Mutating a minibinder against a head-tail adaptor protein

A tryptophan sits on one strand of the head-tail adaptor protein from Alcaligenaceae, with arginines on the strands nearby. That patch was the site for a helical minibinder of 85 residues. Every structure here was predicted, and every verdict on binding was computed from those models, with nothing measured.

The target sequence was: MRAGPMNSRIAIQEEITTPDGGGGFVKTWQTVFSVWAHWKHQSMYERLQAMQLQSGVVHRLVVRYRDDITPKHRILYKGNAYQIRAVVNVNELNDKMELQVEEGVPT

The starting binder was: SLARLIRRELLSPRFSSPGEVAEFASDLISEYGRLHDDDEKKRFQKLLDKADALFDAAGPDEDNPNSPEAIRLQRSIIIRVFEAA

Predicted starting complex, target first:
């Protein structure tokens, strides 16, 4: 059994496009808000599968339900950026939701 | 009122993280919202979003996010936000 699951403070970032002064644009990431999250541990099976396939590891985060987080956002946590691959509403009560995220360079 | 209940209930439990404080408040809102009014539930959920923003503005130590000081900060912010309601 896992205790105190909401132990991680994560930053939710959106991409901001601004003019560069020369007719082009610069894209940067800006934190718009932060939330408490629970990192769900990978199972032994999931870890073994990722190692054998050398695939990207998808982390699952549980956060309080909000309707303003989308896959266009990314997450910054302890200096690491994570791409949001999916936002999954866990139940119809709108209590909590799951963010499925992947660390690394976007494809 | 739900605001008074939440403020009272936050004073009793021991918490191990600021996220646990916020989650406890959220669970109380969900439980009592089923008995009262869905619009009031939504309003208090938005108050918790405001409390999250105020927590960030207060500048907790990012290297020690679950310290006793951070827990006290989160609790006091939630209580103050709900007092204003």
């Amino acid at each position: 059994m896992r205790a105190g699951p909401m132990n991680s403070r994560i930053a939710i970032q959106e991409e901001i496009t601004t003019p560069d002064g020369g007719g082009g644009f610069v894209k940067t990431w800006q934190t718009v808000f932060s939330v408490w999250a629970h990192w769900k541990h990978q199972s032994m099976y999931e870890r073994l599968q990722a190692m054998q396939l050398q695939s990207g590891v998808v982390h699952r985060l549980v956060v309080r339900y909000r309707d303003d987080i989308t896959p266009k956002h990314r997450i910054l946590y302890k200096g690491n950026a994570y791409q949001i691959r999916a936002v999954v509403n866990v139940n119809e009560l709108n209590d909590k939701m799951e963010l499925q995220v992947e660390e690394g360079v976007p494809t | 009122s739900l605001a008074r209940l939440i403020r009272r209930e936050l004073l009793s439990p021991r918490f191990s993280s600021p996220g646990e404080v916020a989650e406890f408040a959220s669970d109380l809102i969900s439980e009592y919202g089923r008995l009262h009014d869905d619009d009031e539930k939504k309003r208090f959920q938005k108050l918790l979003d405001k409390a999250d923003a105020l927590f960030d503005a207060a500048g907790p130590d990012e290297d020690n996010p679950n310290s006793p000081e951070a827990i006290r900060l989160q609790r006091s912010i939630i209580i103050r936000v709900f007092e204003a309601a």

In the starting model, the binder's third helix presented Asp49, Asp52 and Asp56 to a basic patch formed by the target's Arg9, Arg64 and Arg66. Binder Pro18, Phe55 and Gln74 gathered around target Trp36, and the second helix reached the target loop holding Asp95 and Lys96. Each candidate was made from the best design so far.

The first candidate changed serine 30 to asparagine and histidine 36 to tyrosine, both in the binder's second helix. Ser30 had hydrogen bonded to target Asp95, while His36 had no steady partner on the target. Carrying both mutations, the binder was improved in predicted binding over the start, and both were kept. Asn30 rested against target Asp95, and new links joined binder Asp27 to target Lys96, binder Arg34 to target Asp95, and binder Gln45 to target Arg64. The helices may have settled more favorably, though neither mutation could be credited alone.

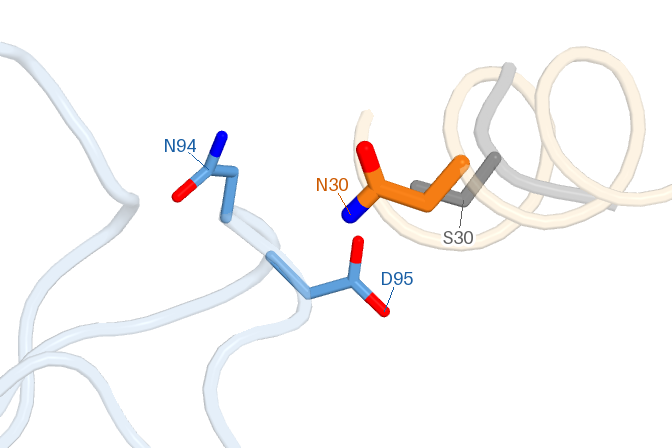
Serine 30 to asparagine beside target Asn94 and Asp95, with the old side chain gray, the new one orange and target residues blue. These views use one predicted model apiece and draw its polar contacts as dashes; the text goes by what most predictions agree on, which may be fewer bonds.

Next, in the third helix, came glutamine 45 to glutamate and aspartate 49 to lysine. Gln45 had hydrogen bonded to target Arg64, and Asp49 had formed salt bridges with target Arg64 and Arg66. Introducing the pair greatly decreased predicted affinity. Glu45 made no lasting contact, Lys49 sat near target Arg66, and binder Lys41 lost its hold on target Leu93 and Asp95. Positive charge facing arginines was a likely cause.

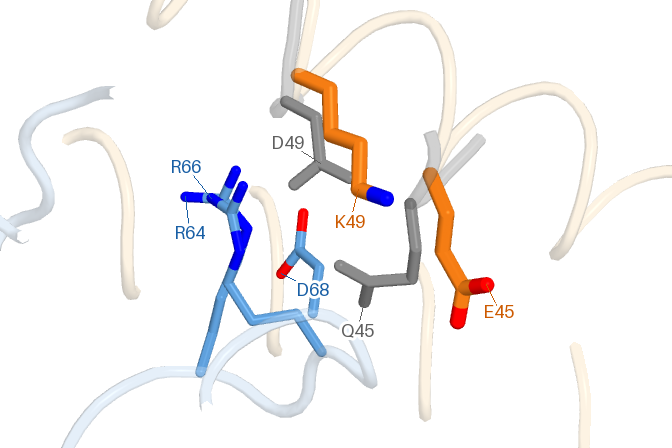
Aspartate 49 to lysine and glutamine 45 to glutamate, with target Arg64, Arg66 and Asp68.

Another candidate changed asparagine 30, which lay against target Asp95, to aspartate. This variant lost much of its predicted affinity. The new side chain still touched Asp95, but a neutral amide had become an acid of nearly the same shape, which pointed to repulsion between the carboxylates.

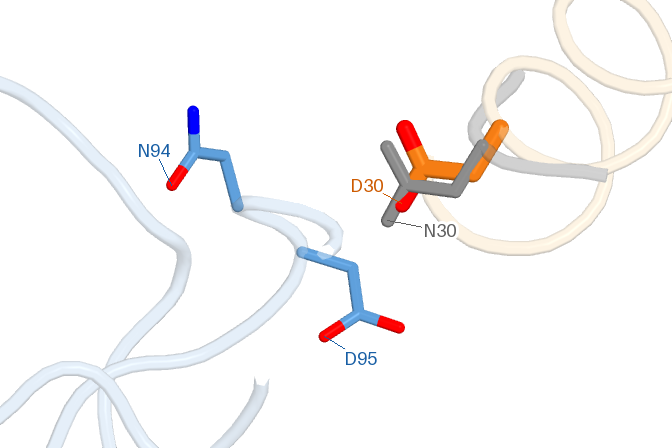
Asparagine 30 to aspartate, with target Asn94 and Asp95.

Glutamine 45 to tryptophan replaced a hydrogen-bonding partner of target Arg64. With it, the binder was severely impaired in modelled binding. The ring leaned on target Tyr65, but binder Arg34 and Lys41 lost their links to the target's Asp95 loop, and binder Asp49 came near target Asp68. Accommodating the ring probably disturbed the surrounding polar contacts.

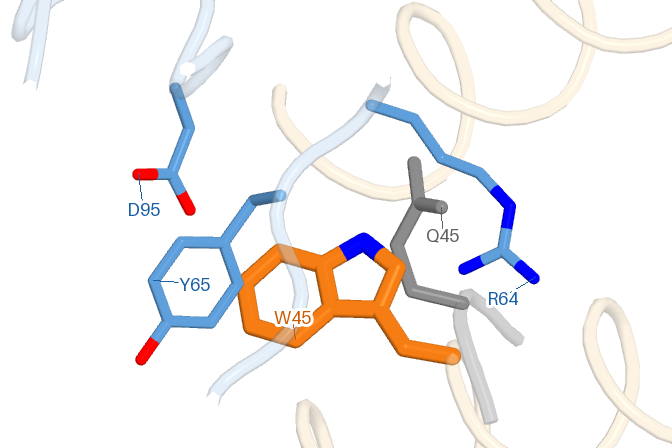
Glutamine 45 to tryptophan, with target Arg64, Tyr65 and Asp95.

Aspartate 27 to tryptophan was then paired with aspartate 56 to tryptophan. These acids had formed salt bridges with target Lys96 and Arg9, respectively. Introducing both sharply decreased computed affinity. The binder could not be placed with confidence, so lost charge pairing and added bulk were only plausible explanations.

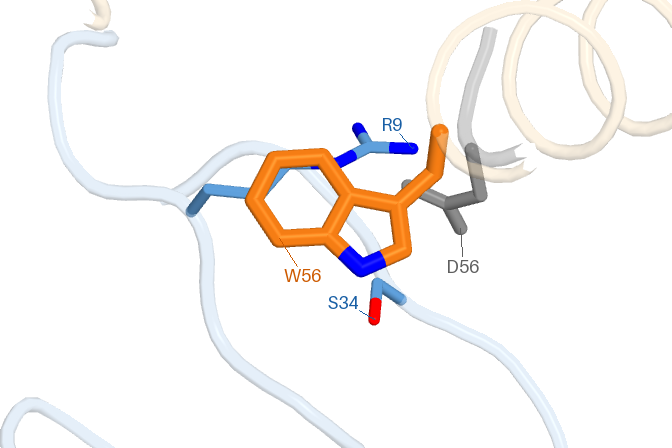
Aspartate 56 to tryptophan, laid onto the earlier design's pose, with target Arg9 and Ser34.

Proline 18 to valine altered a residue early in the second helix that rested on target Trp36. The valine variant lost a great deal of predicted affinity and gave no reliable arrangement. Proline both stiffens a backbone and stacks well against aromatic rings, and either property may have mattered.

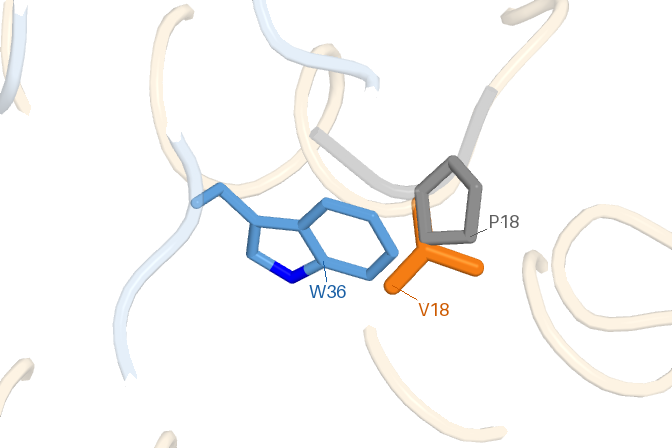
Proline 18 to valine, with target Trp36.

The same helix next received glutamate 20 to leucine and aspartate 27 to glutamate. Glu20 had only grazed target Arg2 and Met6, while Asp27 paired with target Lys96. Carrying these, the binder was far weaker in predicted binding than the best design so far. Its placement was uncertain, leaving no contacts to show which mutation was responsible.

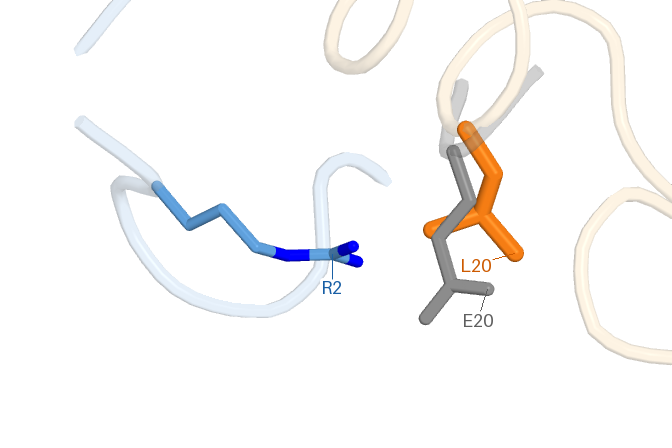
Glutamate 20 to leucine, laid onto the earlier design's pose, with target Arg2.

Aspartate 49 to glutamate lengthened the acid that bridged target Arg64 and Arg66. Introducing that one extra carbon greatly decreased predicted affinity, and no dependable complex emerged. Since the charge was preserved, the position appeared to require a particular reach as well.

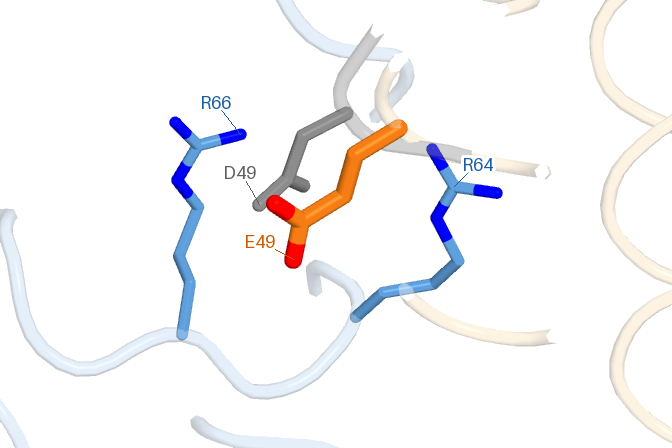
Aspartate 49 to glutamate, with target Arg64 and Arg66.

Glutamate 20 to tyrosine revisited the residue that brushed target Arg2 and Met6. This variant suffered a large loss of computed affinity and had no convincing position on the target. Glutamate's faint contacts did not explain so large an effect.

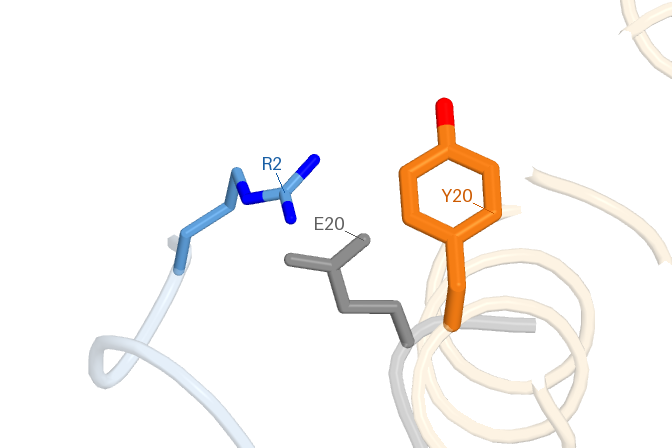
Glutamate 20 to tyrosine, laid onto the earlier design's pose, with target Arg2.

Aspartate 56 to tyrosine exchanged a third-helix partner of target Arg9 for an aromatic ring. Carrying it, the binder was badly impaired in predicted binding. As with the candidate bearing tryptophan here, no trustworthy complex was found, suggesting that a large neutral ring was a poor substitute for a small acid beside this arginine.

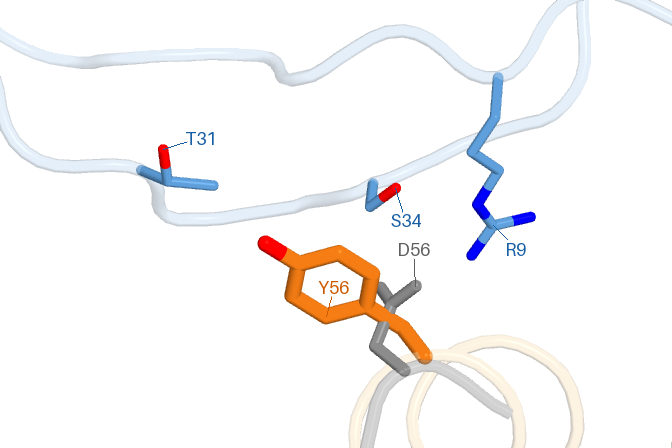
Aspartate 56 to tyrosine, with target Arg9, Thr31 and Ser34.

Alanine 22 to methionine enlarged a second-helix residue that scarcely reached target Trp36. Introducing it increased predicted affinity, and it was carried forward. Met22 lay against the tryptophan, where its flexible, nonpolar side chain probably filled space that alanine had left empty.

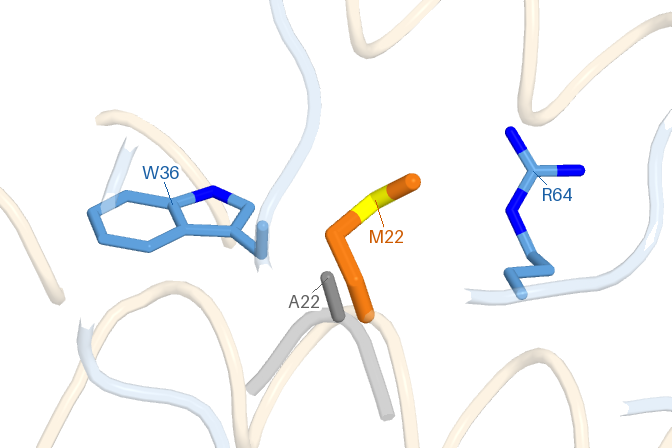
Alanine 22 to methionine, with target Trp36 and Arg64.

Farther along that helix, leucine 35 to arginine changed a residue with no regular target contact. The variant kept about the same predicted affinity and was not retained. Arg35 found no steady partner either, which likely explained the indifference, although binder Asp49 drew closer to target Arg66 and Asp68.

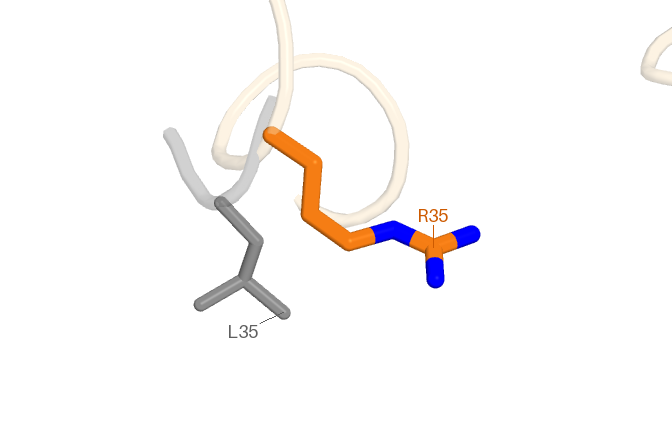
Leucine 35 to arginine, with no target residue near enough to draw.

Glutamate 40 to valine changed a third-helix residue that also lacked a stable target contact. Carrying it, the binder was improved in modelled binding and became the best design so far. Val40 itself stayed out of the interface. Elsewhere, binder Met22 met target Arg64, and binder Asn30 and Lys41 gained hydrogen bonds to the backbone of target Asp95 and Asn94, respectively. Binder Glu23 and Asp27 gave up their salt bridges with target Lys96. The benefit seemed indirect, perhaps a small shift in how the helices sat.

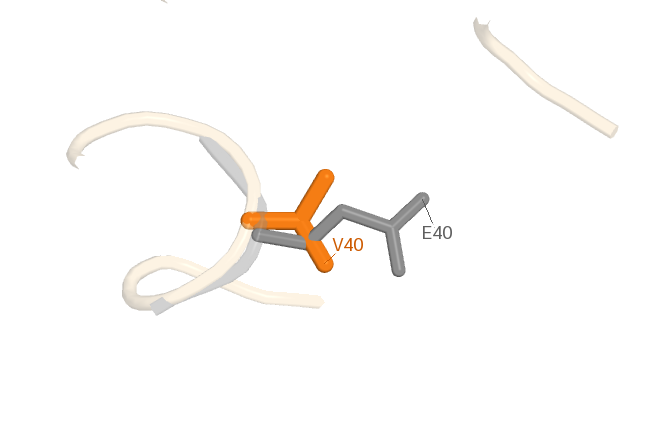
Glutamate 40 to valine, with no target residue near enough to draw.

Methionine 22 to tryptophan enlarged the side chain now resting on target Arg64. Introducing it steeply decreased predicted affinity and left the binder's placement unresolved. The position seemed to reward more reach than alanine offered while lacking room for a broad, rigid ring.

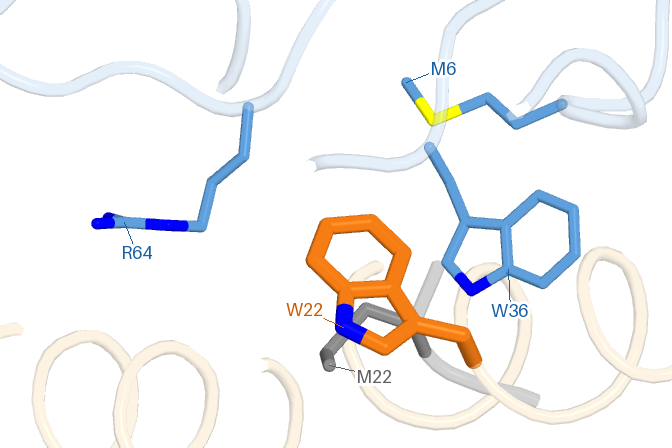
Methionine 22 to tryptophan, with target Met6, Trp36 and Arg64.

Leucine 48 to aspartate came with aspartate 56 to glutamate, both in the third helix. Leu48 had pressed against target Arg64 and hydrogen bonded to it through the binder's backbone, while Asp56 paired with target Arg9. The variant lost much of its modelled affinity. Glu56 preserved the salt bridge, but Asp48 hardly reached Arg64, and binder Ser17 let go of target Met6 and Asn7. Renewed contacts with target Trp36 and Lys96 did not compensate. Losing leucine's packing was a likely cause, though it was not tested alone.

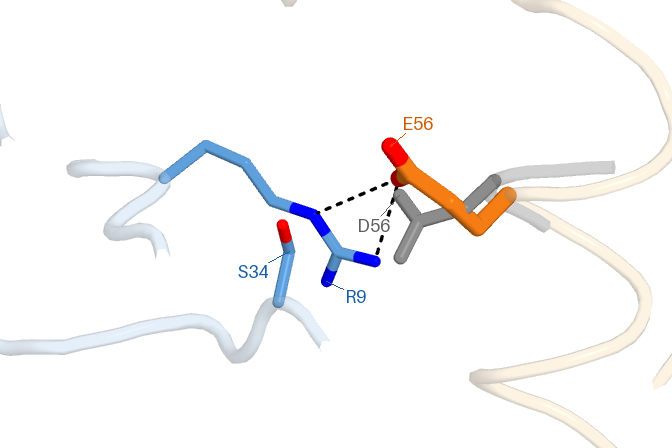
Aspartate 56 to glutamate, with target Arg9 and Ser34.

Aspartate 52 to valine was combined with asparagine 66 to phenylalanine. Asp52 had engaged target Arg9, Arg64, Arg66 and Val35, while Asn66, in a binder loop, hydrogen bonded to the backbone of target Asn7. With both mutations, the binder was greatly impaired in predicted binding and could not be reliably positioned. Removing the acid from among the arginines probably hurt, and the loop mutation may have contributed.

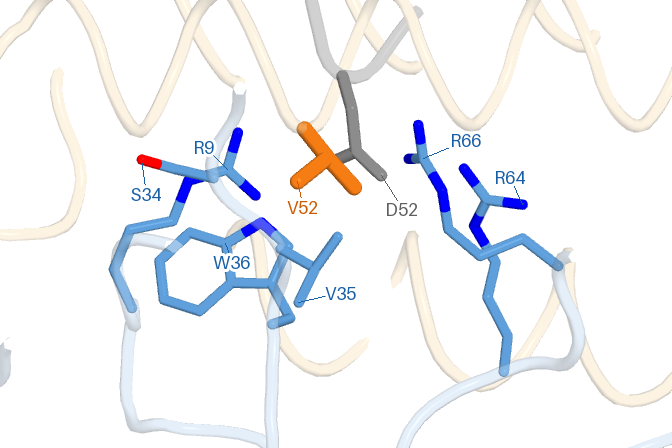
Aspartate 52 to valine, laid onto the earlier design's pose, with target residues including Arg9, Arg64 and Arg66.

Glutamate 20 to isoleucine changed a residue that now skimmed target Ala3, Gly4 and Met6. Introducing it left predicted affinity essentially unchanged, so glutamate stayed. Ile20 lightly touched target Gly4 and Met6, binder Met22 regained target Trp36, and binder Ser17 slipped from target Asn7. The acid thus appeared dispensable in this design. The earlier losses with tyrosine and the leucine-containing pair might have reflected shape, the accompanying mutation or the different parent design.

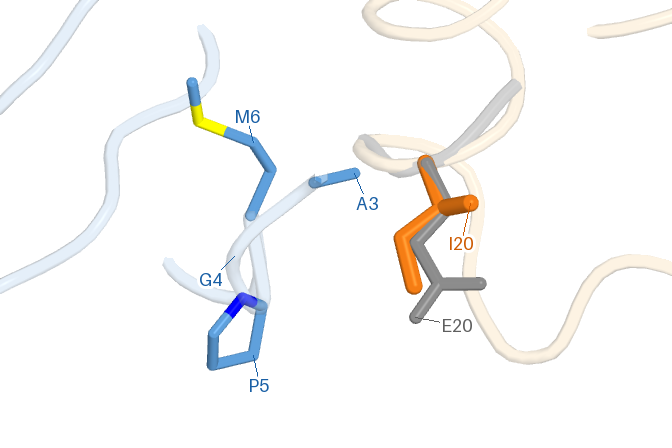
Glutamate 20 to isoleucine, with target Ala3, Gly4, Pro5 and Met6.

Asparagine 30 to histidine replaced the amide that lay against target Asp95 and bonded to its backbone. The histidine variant lost predicted affinity. His30 rested on target Leu93 instead, binder Lys41 lost its bonds to target Asn94 and Asp95, and binder Asp27 approached the like-charged Asp95. Although binder Glu23 recovered target Lys96, the ring apparently suited this loop less well than the compact amide.

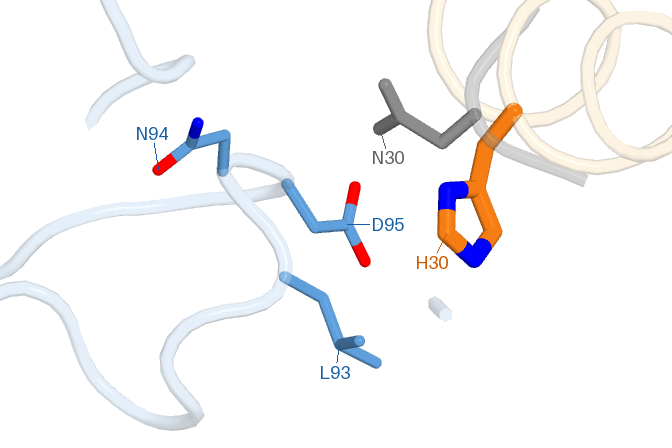
Asparagine 30 to histidine, with target Leu93, Asn94 and Asp95.

Glutamate 23 to leucine was tried with aspartate 52 to glutamine. Glu23 had touched target Met6 from the second helix, and Asp52 had paired with the target's arginine cluster. Carrying both, the binder was heavily impaired in computed binding. Leu23 contacted target Met6 and Lys96, but Gln52 merely grazed target Ser34 and Trp36, and binder Lys41 lost its hydrogen bonds to the target backbone. The missing salt bridges were the likeliest cause, though position 52 was never mutated alone.

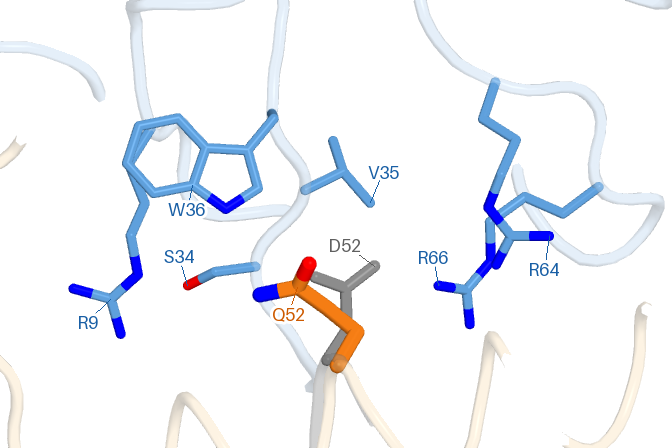
Aspartate 52 to glutamine, with target residues including Arg9, Trp36, Arg64 and Arg66.

The best design overall carried serine 30 to asparagine, histidine 36 to tyrosine, alanine 22 to methionine and glutamate 40 to valine. It was predicted to bind far better than the start, with a confidently modelled interface.

Its sequence was: SLARLIRRELLSPRFSSPGEVMEFASDLINEYGRLYDDDVKKRFQKLLDKADALFDAAGPDEDNPNSPEAIRLQRSIIIRVFEAA

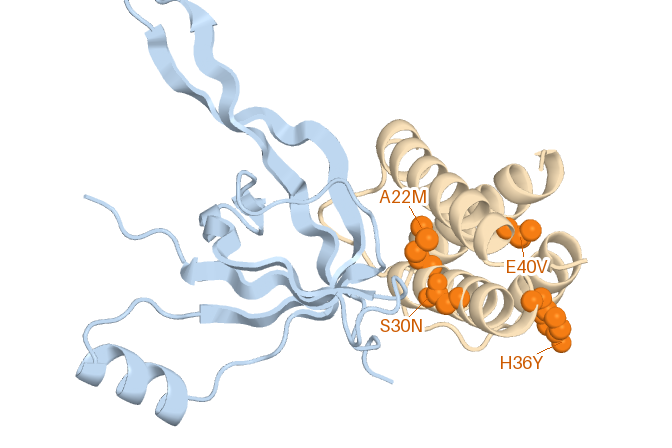
The whole final complex, with the target pale blue, the binder pale orange and side chains that differ from the start as orange spheres.

The predictions favored a binder with short acids facing the target's Arg9, Arg64 and Arg66, supplied by aspartates at positions 49, 52 and 56. At 49, even glutamate was disfavored. They also favored closely fitted nonpolar side chains around target Trp36 and Arg64: proline at binder position 18, flexible methionine at 22 and probably leucine at 48, alongside the untested Phe55. Toward the target loop from Leu93 to Asp95, the preferred binder offered neutral amides at 30 and 45, with Lys41 bonding to the loop's backbone and its acid. Salt bridges to target Lys96 appeared expendable, and valine at binder position 40 helped without any steady contact.

The models argued against placing an acid at binder position 30 beside target Asp95, facing the arginines with positive charge, or removing the acids that paired with them. They also disfavored adding large aromatic rings at binder positions 20, 22, 45 and 56.